Designing a helical minibinder against Tateyamaria FliJ

The starting design was a three-helix minibinder, placed against a helical surface of the flagellar protein FliJ from Tateyamaria. Every structure and binding outcome described here was computed, and none was checked by experiment.

Target sequence: MKELDMLKQLADLKHRHSELALTKLRNRESALRAELKRLQSLAHDTHCLPASDANLRAIGGDIIWLKWLAKNQRSLSIELAQVLAQKESLMAAFRMATGKKAVTEELMAQEALKMKADDRKKRLEQAIDLAQLQQQPRNQ

Starting binder sequence: SDVDDILLAVNPDEIDNLLEQIDEVDDFVDDVAEADGDMTEAEVRRKKRKLKRLVRRALRFLRRLRRRWRRSQ

Structure prediction before any mutation:
Amino acid sequence: MKELDMLKQLADLKHRHSELALTKLRNRESALRAELKRLQSLAHDTHCLPASDANLRAIGGDIIWLKWLAKNQRSLSIELAQVLAQKESLMAAFRMATGKKAVTEELMAQEALKMKADDRKKRLEQAIDLAQLQQQPRNQ
Amino acid sequence: SDVDDILLAVNPDEIDNLLEQIDEVDDFVDDVAEADGDMTEAEVRRKKRKLKRLVRRALRFLRRLRRRWRRSQ
């Protein structure tokens, strides 16, 4: 009984730890996707620059800028791939921790039902014993 | 809850140690579950004592972390 309560505490802790780790990773994923979208928009805006004065300065500057954007997009894409791989592993760990927690909770419920059944059985046995004592032969 | 605060605030190395102790408990439970149909009453009692020891060790470590965190508040 106390051992099962202790197991539940550990299962709850592991479940909560995996939940927090997964939340952190999902937040990092969202941030990376948002930054990639921003860089894609900047690259699009660079391709849409007006031709006149911008072309003389921008031929070299735009090429350098677009190259920098592409390098950063590649770096963020690599990090996002790493985050997605970690997310798969953490999701598996979360499912296991959730399963362990659920099994522990089911075992606690089964033990509570068994205790109720045992108590009912004891009270029935006491009632039978009392009834048998009331039926004892008339001995002196 | 204070469990969330402890998990977020305490030294990551100490959280890793706690998780390793919990993993030891999980591995033991899995090993027992694989062998459950073949155990005698004496073996079941011995396995329950070992499980109790492992769980208590992990919970004592958690209590130490909780006390340290509370003192730092």

On binder helix 1, D4 formed a salt bridge with target R16, and L7 lay against target L13, R16, H17 and L20. On helix 2, L18, L19 and I22 together covered target L10, L13, K14 and H17. Further along, binder D23 and D26 paired with target K14, and binder D30 with target K100. Helix 3 laid L51, V55, A58, L59 and L62 along the hydrophobic stripe of target M6, L7, L10 and L13, while binder K52 paired with target E3. All mutations below were made in the binder.

Round 1. In the D26L variant, predicted recognition of the target was far better than in the starting design. On helix 2, D26 had formed a salt bridge with target K14 and rested against target K100. The leucine gave up that bridge and packed against target A11 and K100. Nearby, binder V25 reached target L10 and binder D27 paired with target K100, although binder R56 lost touch with target M6. An alanine methyl and the aliphatic stem of a lysine make a fairly greasy site, which probably suited leucine better than a carboxylate. D26L was carried forward.

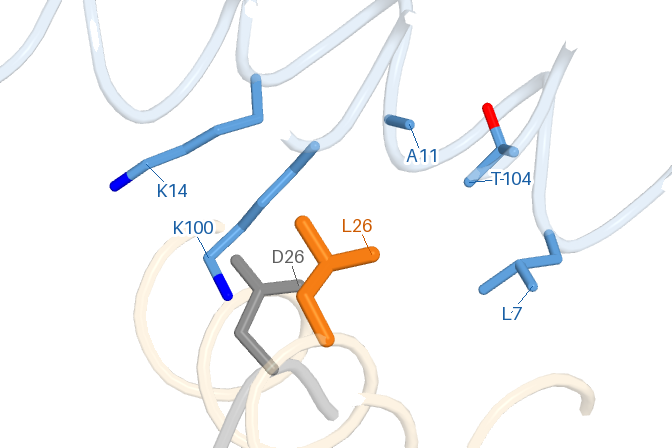
D26L with target L7, A11, K14, K100 and T104, showing the old side chain in gray, the new one in orange and target residues in blue. Each close-up shows one of several predicted models, with close polar atoms joined by dashes; the text goes by what most predictions agree on, which may be fewer bonds.

Round 2. With L18K/A58L/L59M in place, predicted binding was far weaker than for the best design so far. Binder L18 had touched target L13, A58 had sat against target L10, and L59 had covered target M6, Q9 and L10. The variant could not be placed reliably on the target. A charge beside the hydrophobic stripe or extra bulk at position 58 might have been responsible, but the effects could not be separated. The set was dropped.

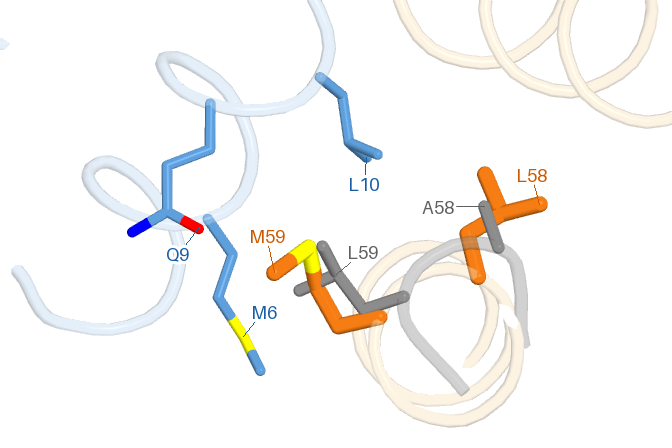
L59M and A58L with target M6, Q9 and L10.

Round 3. V3D/D4E/I22Y made modelled binding much weaker and was discarded. Binder V3 had only grazed target L13 and R16, D4 had paired with target R16, and I22 had nestled against target L10 and L13. No trustworthy complex emerged. Tyrosine may have been too large and polar for the space between those leucines, though the helix 1 mutations could also have contributed.

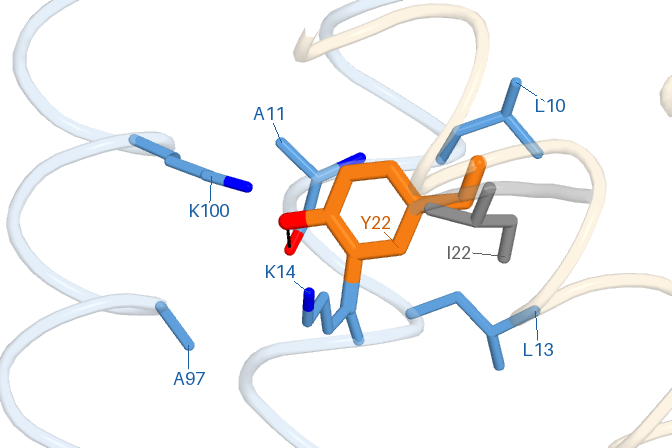
I22Y with target L10, A11, L13, K14, A97 and K100.

Round 4. Compared with the best design so far, K48M was predicted to bind more weakly. Neither lysine nor methionine at this helix 3 position made a lasting contact with the target, so the contacts did not explain the loss. The lysine stayed.

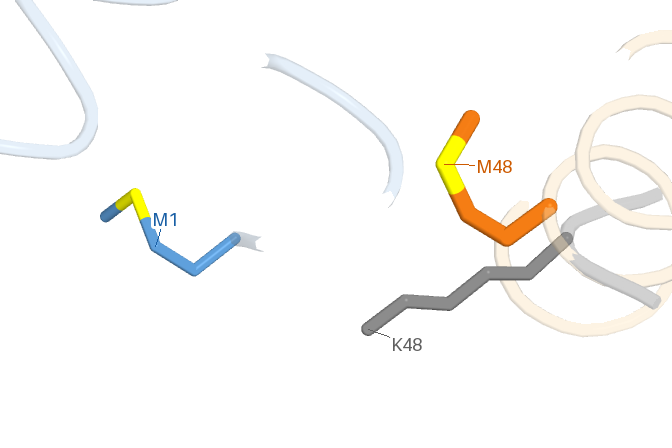
K48M with target M1.

Round 5. In the D2P/L19P/L26D variant, computed recognition was far poorer, and no dependable binding arrangement was found. Binder D2 had made no stable contact, but L19 had lain against target K14 and H17, and L26 against target A11 and K100. Proline lacks the backbone NH needed for helical hydrogen bonding, so it may have distorted helix 2 at position 19. L26D also undid the favorable mutation of round 1. The set was rejected.

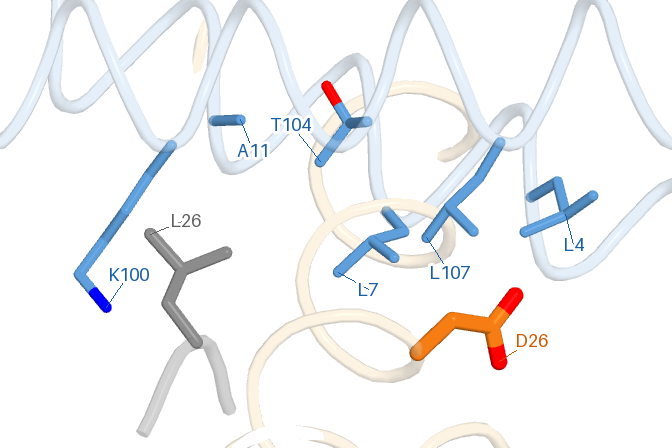
L26D, with the variant laid onto the earlier design's pose, beside target L4, L7, A11, K100, T104 and L107.

Round 6. With A33M in place, binding was predicted to be stronger than for the best design so far. The alanine on helix 2 had made no persistent contact, whereas methionine reached target V103, E106 and L107. Binder L26 also gained contact with target K14, and binder D30 with target K100, although binder K48 came near the like-charged target K114. The long, flexible, nonpolar side chain apparently extended the interface onto a hydrophobic patch that alanine could not reach. A33M joined D26L.

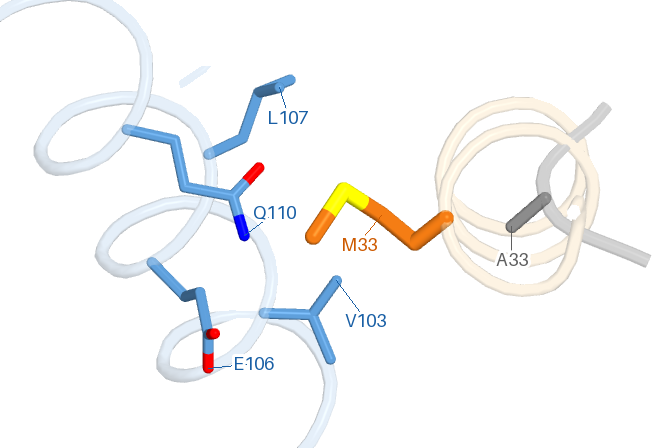
A33M with target V103, E106, L107 and Q110.

Round 7. D4H/D23Y/R56K weakened predicted binding sharply. Each original residue had formed a salt bridge: binder D4 with target R16, D23 with target K14, and R56 with target E3. The variant had no convincing position on the target. Removing the acidic partners of basic target residues was a plausible cause, since R56K at least kept its charge, but no single mutation could be blamed. None was kept.

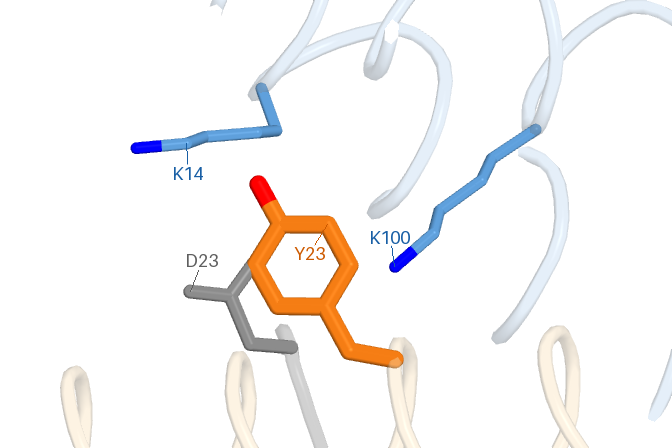
D23Y with target K14 and K100.

Round 8. Against the best design so far, V3Q/D23Y/V55F came out weaker in the prediction, and the binder sat differently on the target. Position 3 lost its faint contact with target L13 and R16. Binder D23 had paired with target K14, while Y23 met target L7 and V103 and hydrogen-bonded to target T104. Binder V55 had touched target M6 and L7, while F55 lay against target E3 and M6. The aromatic rings may have fitted the original arrangement poorly, and their new contacts belonged to a less favorable complex. The set was dropped.

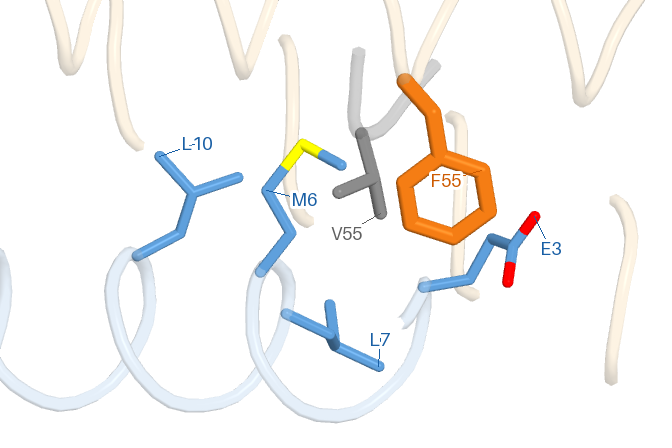
V55F with target E3, M6, L7 and L10.

Round 9. In the L18M variant, modelled recognition was poorer. Both side chains touched target L13 from helix 2, and the visible loss lay elsewhere, in the packing of binder D30 against target K100. Branched leucine may have seated the helix better than flexible methionine, but the contacts gave only a weak explanation. L18 was retained.

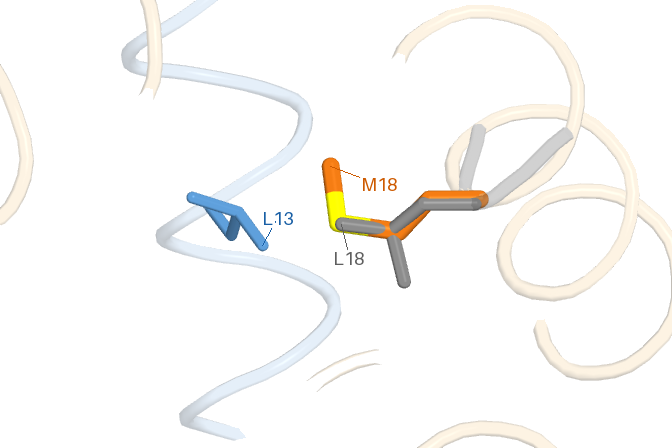
L18M with target L13.

Round 10. With D2P in place, predicted binding was about the same as for the best design so far. Neither residue engaged the target, and proline is generally tolerated at the start of a helix. This suggested that the loss in round 5 had come from L19P, L26D or both. D2P was not adopted.

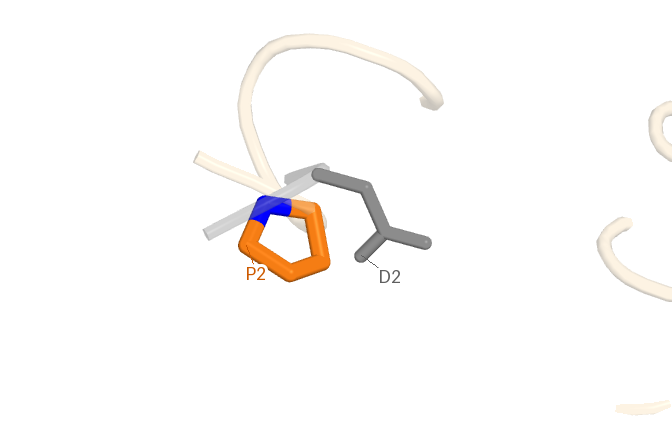
D2P, with no target residue near enough to be drawn.

Round 11. I15A/R56Y/A58G made computed binding weaker. Binder position 15 lost its light touch on target H17. Y56 replaced the arginine's salt bridge to target E3 with a hydrogen bond and packed against target E3 and M6. G58 only brushed target L10, where alanine had made firm contact. Binder K52 picked up a salt bridge with target E3, among other gains, while binder D30 lost its packing on target K100. Glycine may have both left a gap and loosened helix 3, though its effect was not isolated. The set was discarded.

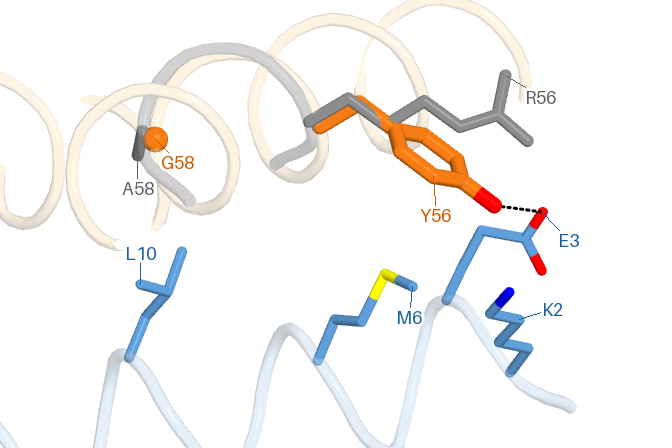
R56Y and A58G with target K2, E3, M6 and L10.

Round 12. Relative to the best design so far, D4W/A58W/L59V was expected to bind far more weakly, and its placement on the target was uncertain. Binder D4 had paired with target R16, A58 had touched target L10, and L59 had covered target M6 and L10. The mutations removed an acid, put a very large ring where a methyl had fitted, and shortened a hydrophobic side chain. Any of these could have mattered, and none was kept.

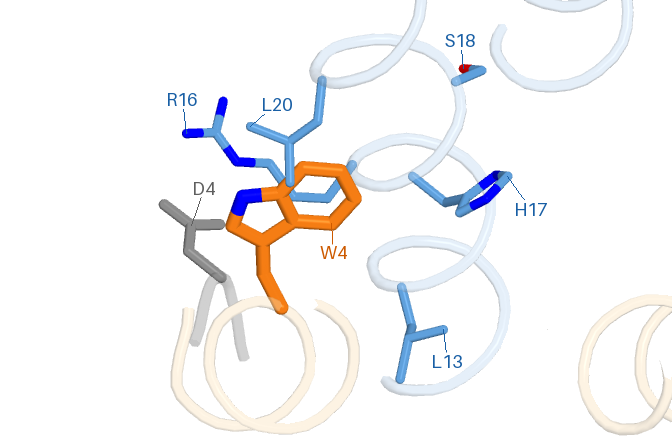
D4W, with the variant laid onto the earlier design's pose, beside target L13, R16, H17, S18 and L20.

Round 13. In the V3F/D23E/K48Q variant, predicted recognition was much poorer, with no reliable complex. Binder V3 had skimmed target L13 and R16, D23 had paired with target K14, and K48 had sat near target K114. Since D23E preserved the charge and K48Q removed a possible repulsion, the earlier contacts offered no clear reason for so large a loss. The set was rejected.

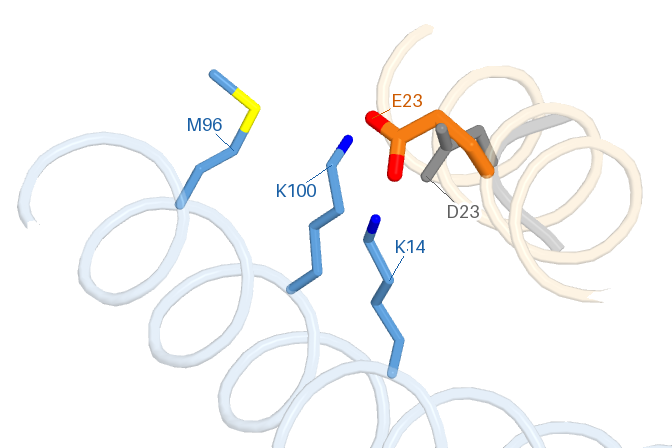
D23E with target K14, M96 and K100.

Round 14. With L7E in place, modelled binding was weaker than for the best design so far. Binder L7 had packed against target L13, R16, H17 and L20, whereas glutamate made only slight contact with target H17. The bridge from binder D4 to target R16 also disappeared, as did the contacts of binder L8 with target L20 and binder L18 with target L13. Despite the nearby arginine, this site seemed to need a nonpolar side chain to hold helix 1 down. The leucine stayed.

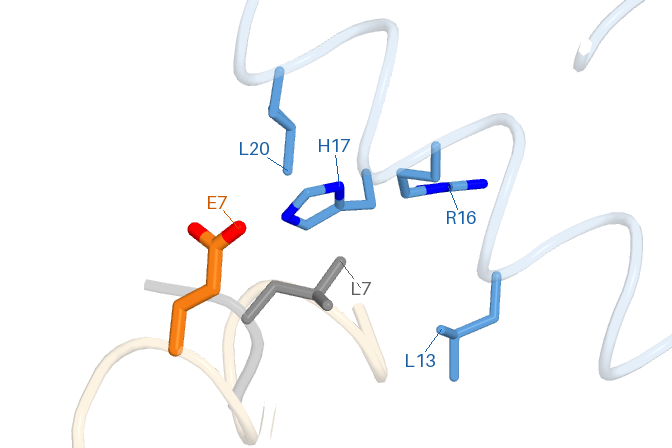
L7E with target L13, R16, H17 and L20.

Round 15. D36Q/V44R/K52F made predicted binding stronger. On helix 3, K52 had by then only rested against target E3, and phenylalanine kept that contact while adding target L4. Positions 36 and 44 had made no stable contact; now Q36 grazed target Q110, and R44 lay near the like-charged target K114. Binder K48 was no longer close to K114 and paired with target E111, while binder L59 lost target L10. The ring's added hydrophobic contact was an appealing explanation, but the gain belonged to the whole set, which was carried forward.

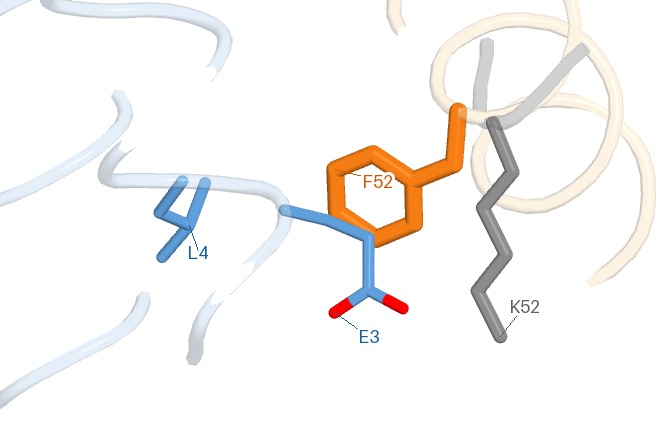
K52F with target E3 and L4.

Round 16. Set beside the best design so far, I15V was equivalent in predicted binding. Both β-branched side chains merely brushed target H17 from helix 2, so losing a carbon at this edge probably cost little. I15 was retained.

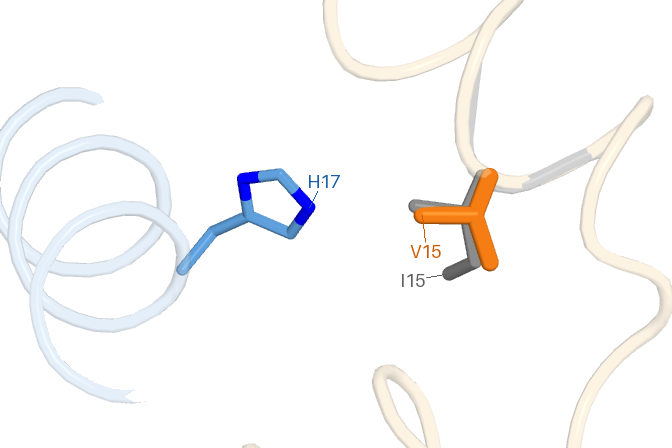
I15V with target H17.

Round 17. In the L7F/L8E/V55I variant, computed recognition was essentially unchanged. Binder F7 kept the leucine's contacts with target L13, H17 and L20 but lost R16. Position 8 traded a light touch on target L20 for one on target K24, and I55 covered target M6, L7 and L10 as valine had. Binder V25 and L59 gained target L10, while binder K48 lost its bridge to target E111 and binder F52 lost target L4. Gains and losses may have cancelled, and the set was not adopted.

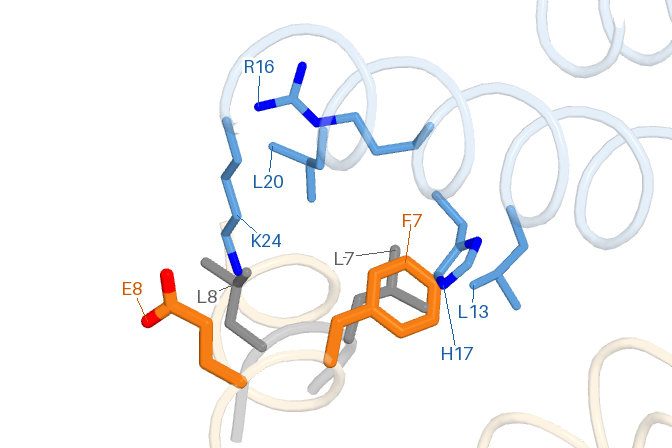
L7F and L8E with target L13, R16, H17, L20 and K24.

The best design overall was that of round 15, carrying D26L/A33M/D36Q/V44R/K52F. It was predicted to bind far better than the starting design, and its interface was modelled with confidence.

Final binder sequence: SDVDDILLAVNPDEIDNLLEQIDEVLDFVDDVMEAQGDMTEAERRRKKRKLFRLVRRALRFLRRLRRRWRRSQ

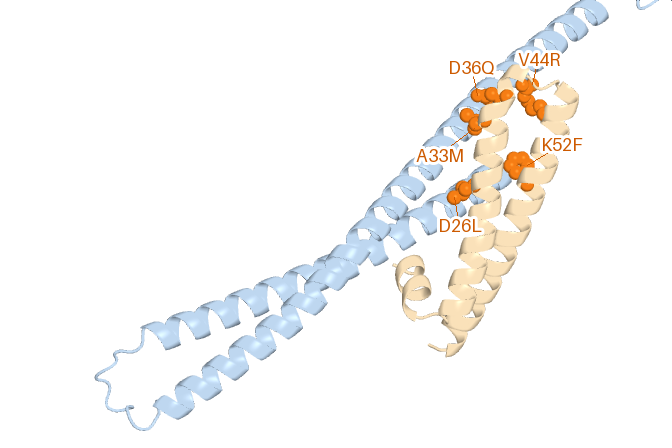
The whole final complex, with the target in pale blue, the binder in pale orange and the side chains that differ from the start as orange spheres.

For this target, the predictions favored broad hydrophobic coverage. Binder L7, L18, L19, I22, V55, A58, L59 and L62 covered the surface running from target M6 to L20. Position 7 suited leucine, and tolerated phenylalanine within a set, while position 18 preferred leucine to methionine. The clearest gains came from nonpolar side chains on helix 2: leucine at 26, against target A11 and the stems of K14 and K100, and methionine at 33, reaching target V103 and L107. Phenylalanine at 52, beside target L4, was part of a favorable set.

Around this core, the favored design kept complementary charges: binder D4 for target R16, D23 for K14, D27 and D30 for K100, K48 for E111, and R56 for E3. The predictions argued against an acid at binder position 7 or 26 and against methionine at 48. More tentatively, because these mutations came only in combination, they also disfavored proline within helix 2, aromatic rings at 22 or 55, and replacing D4, D23 or the small A58.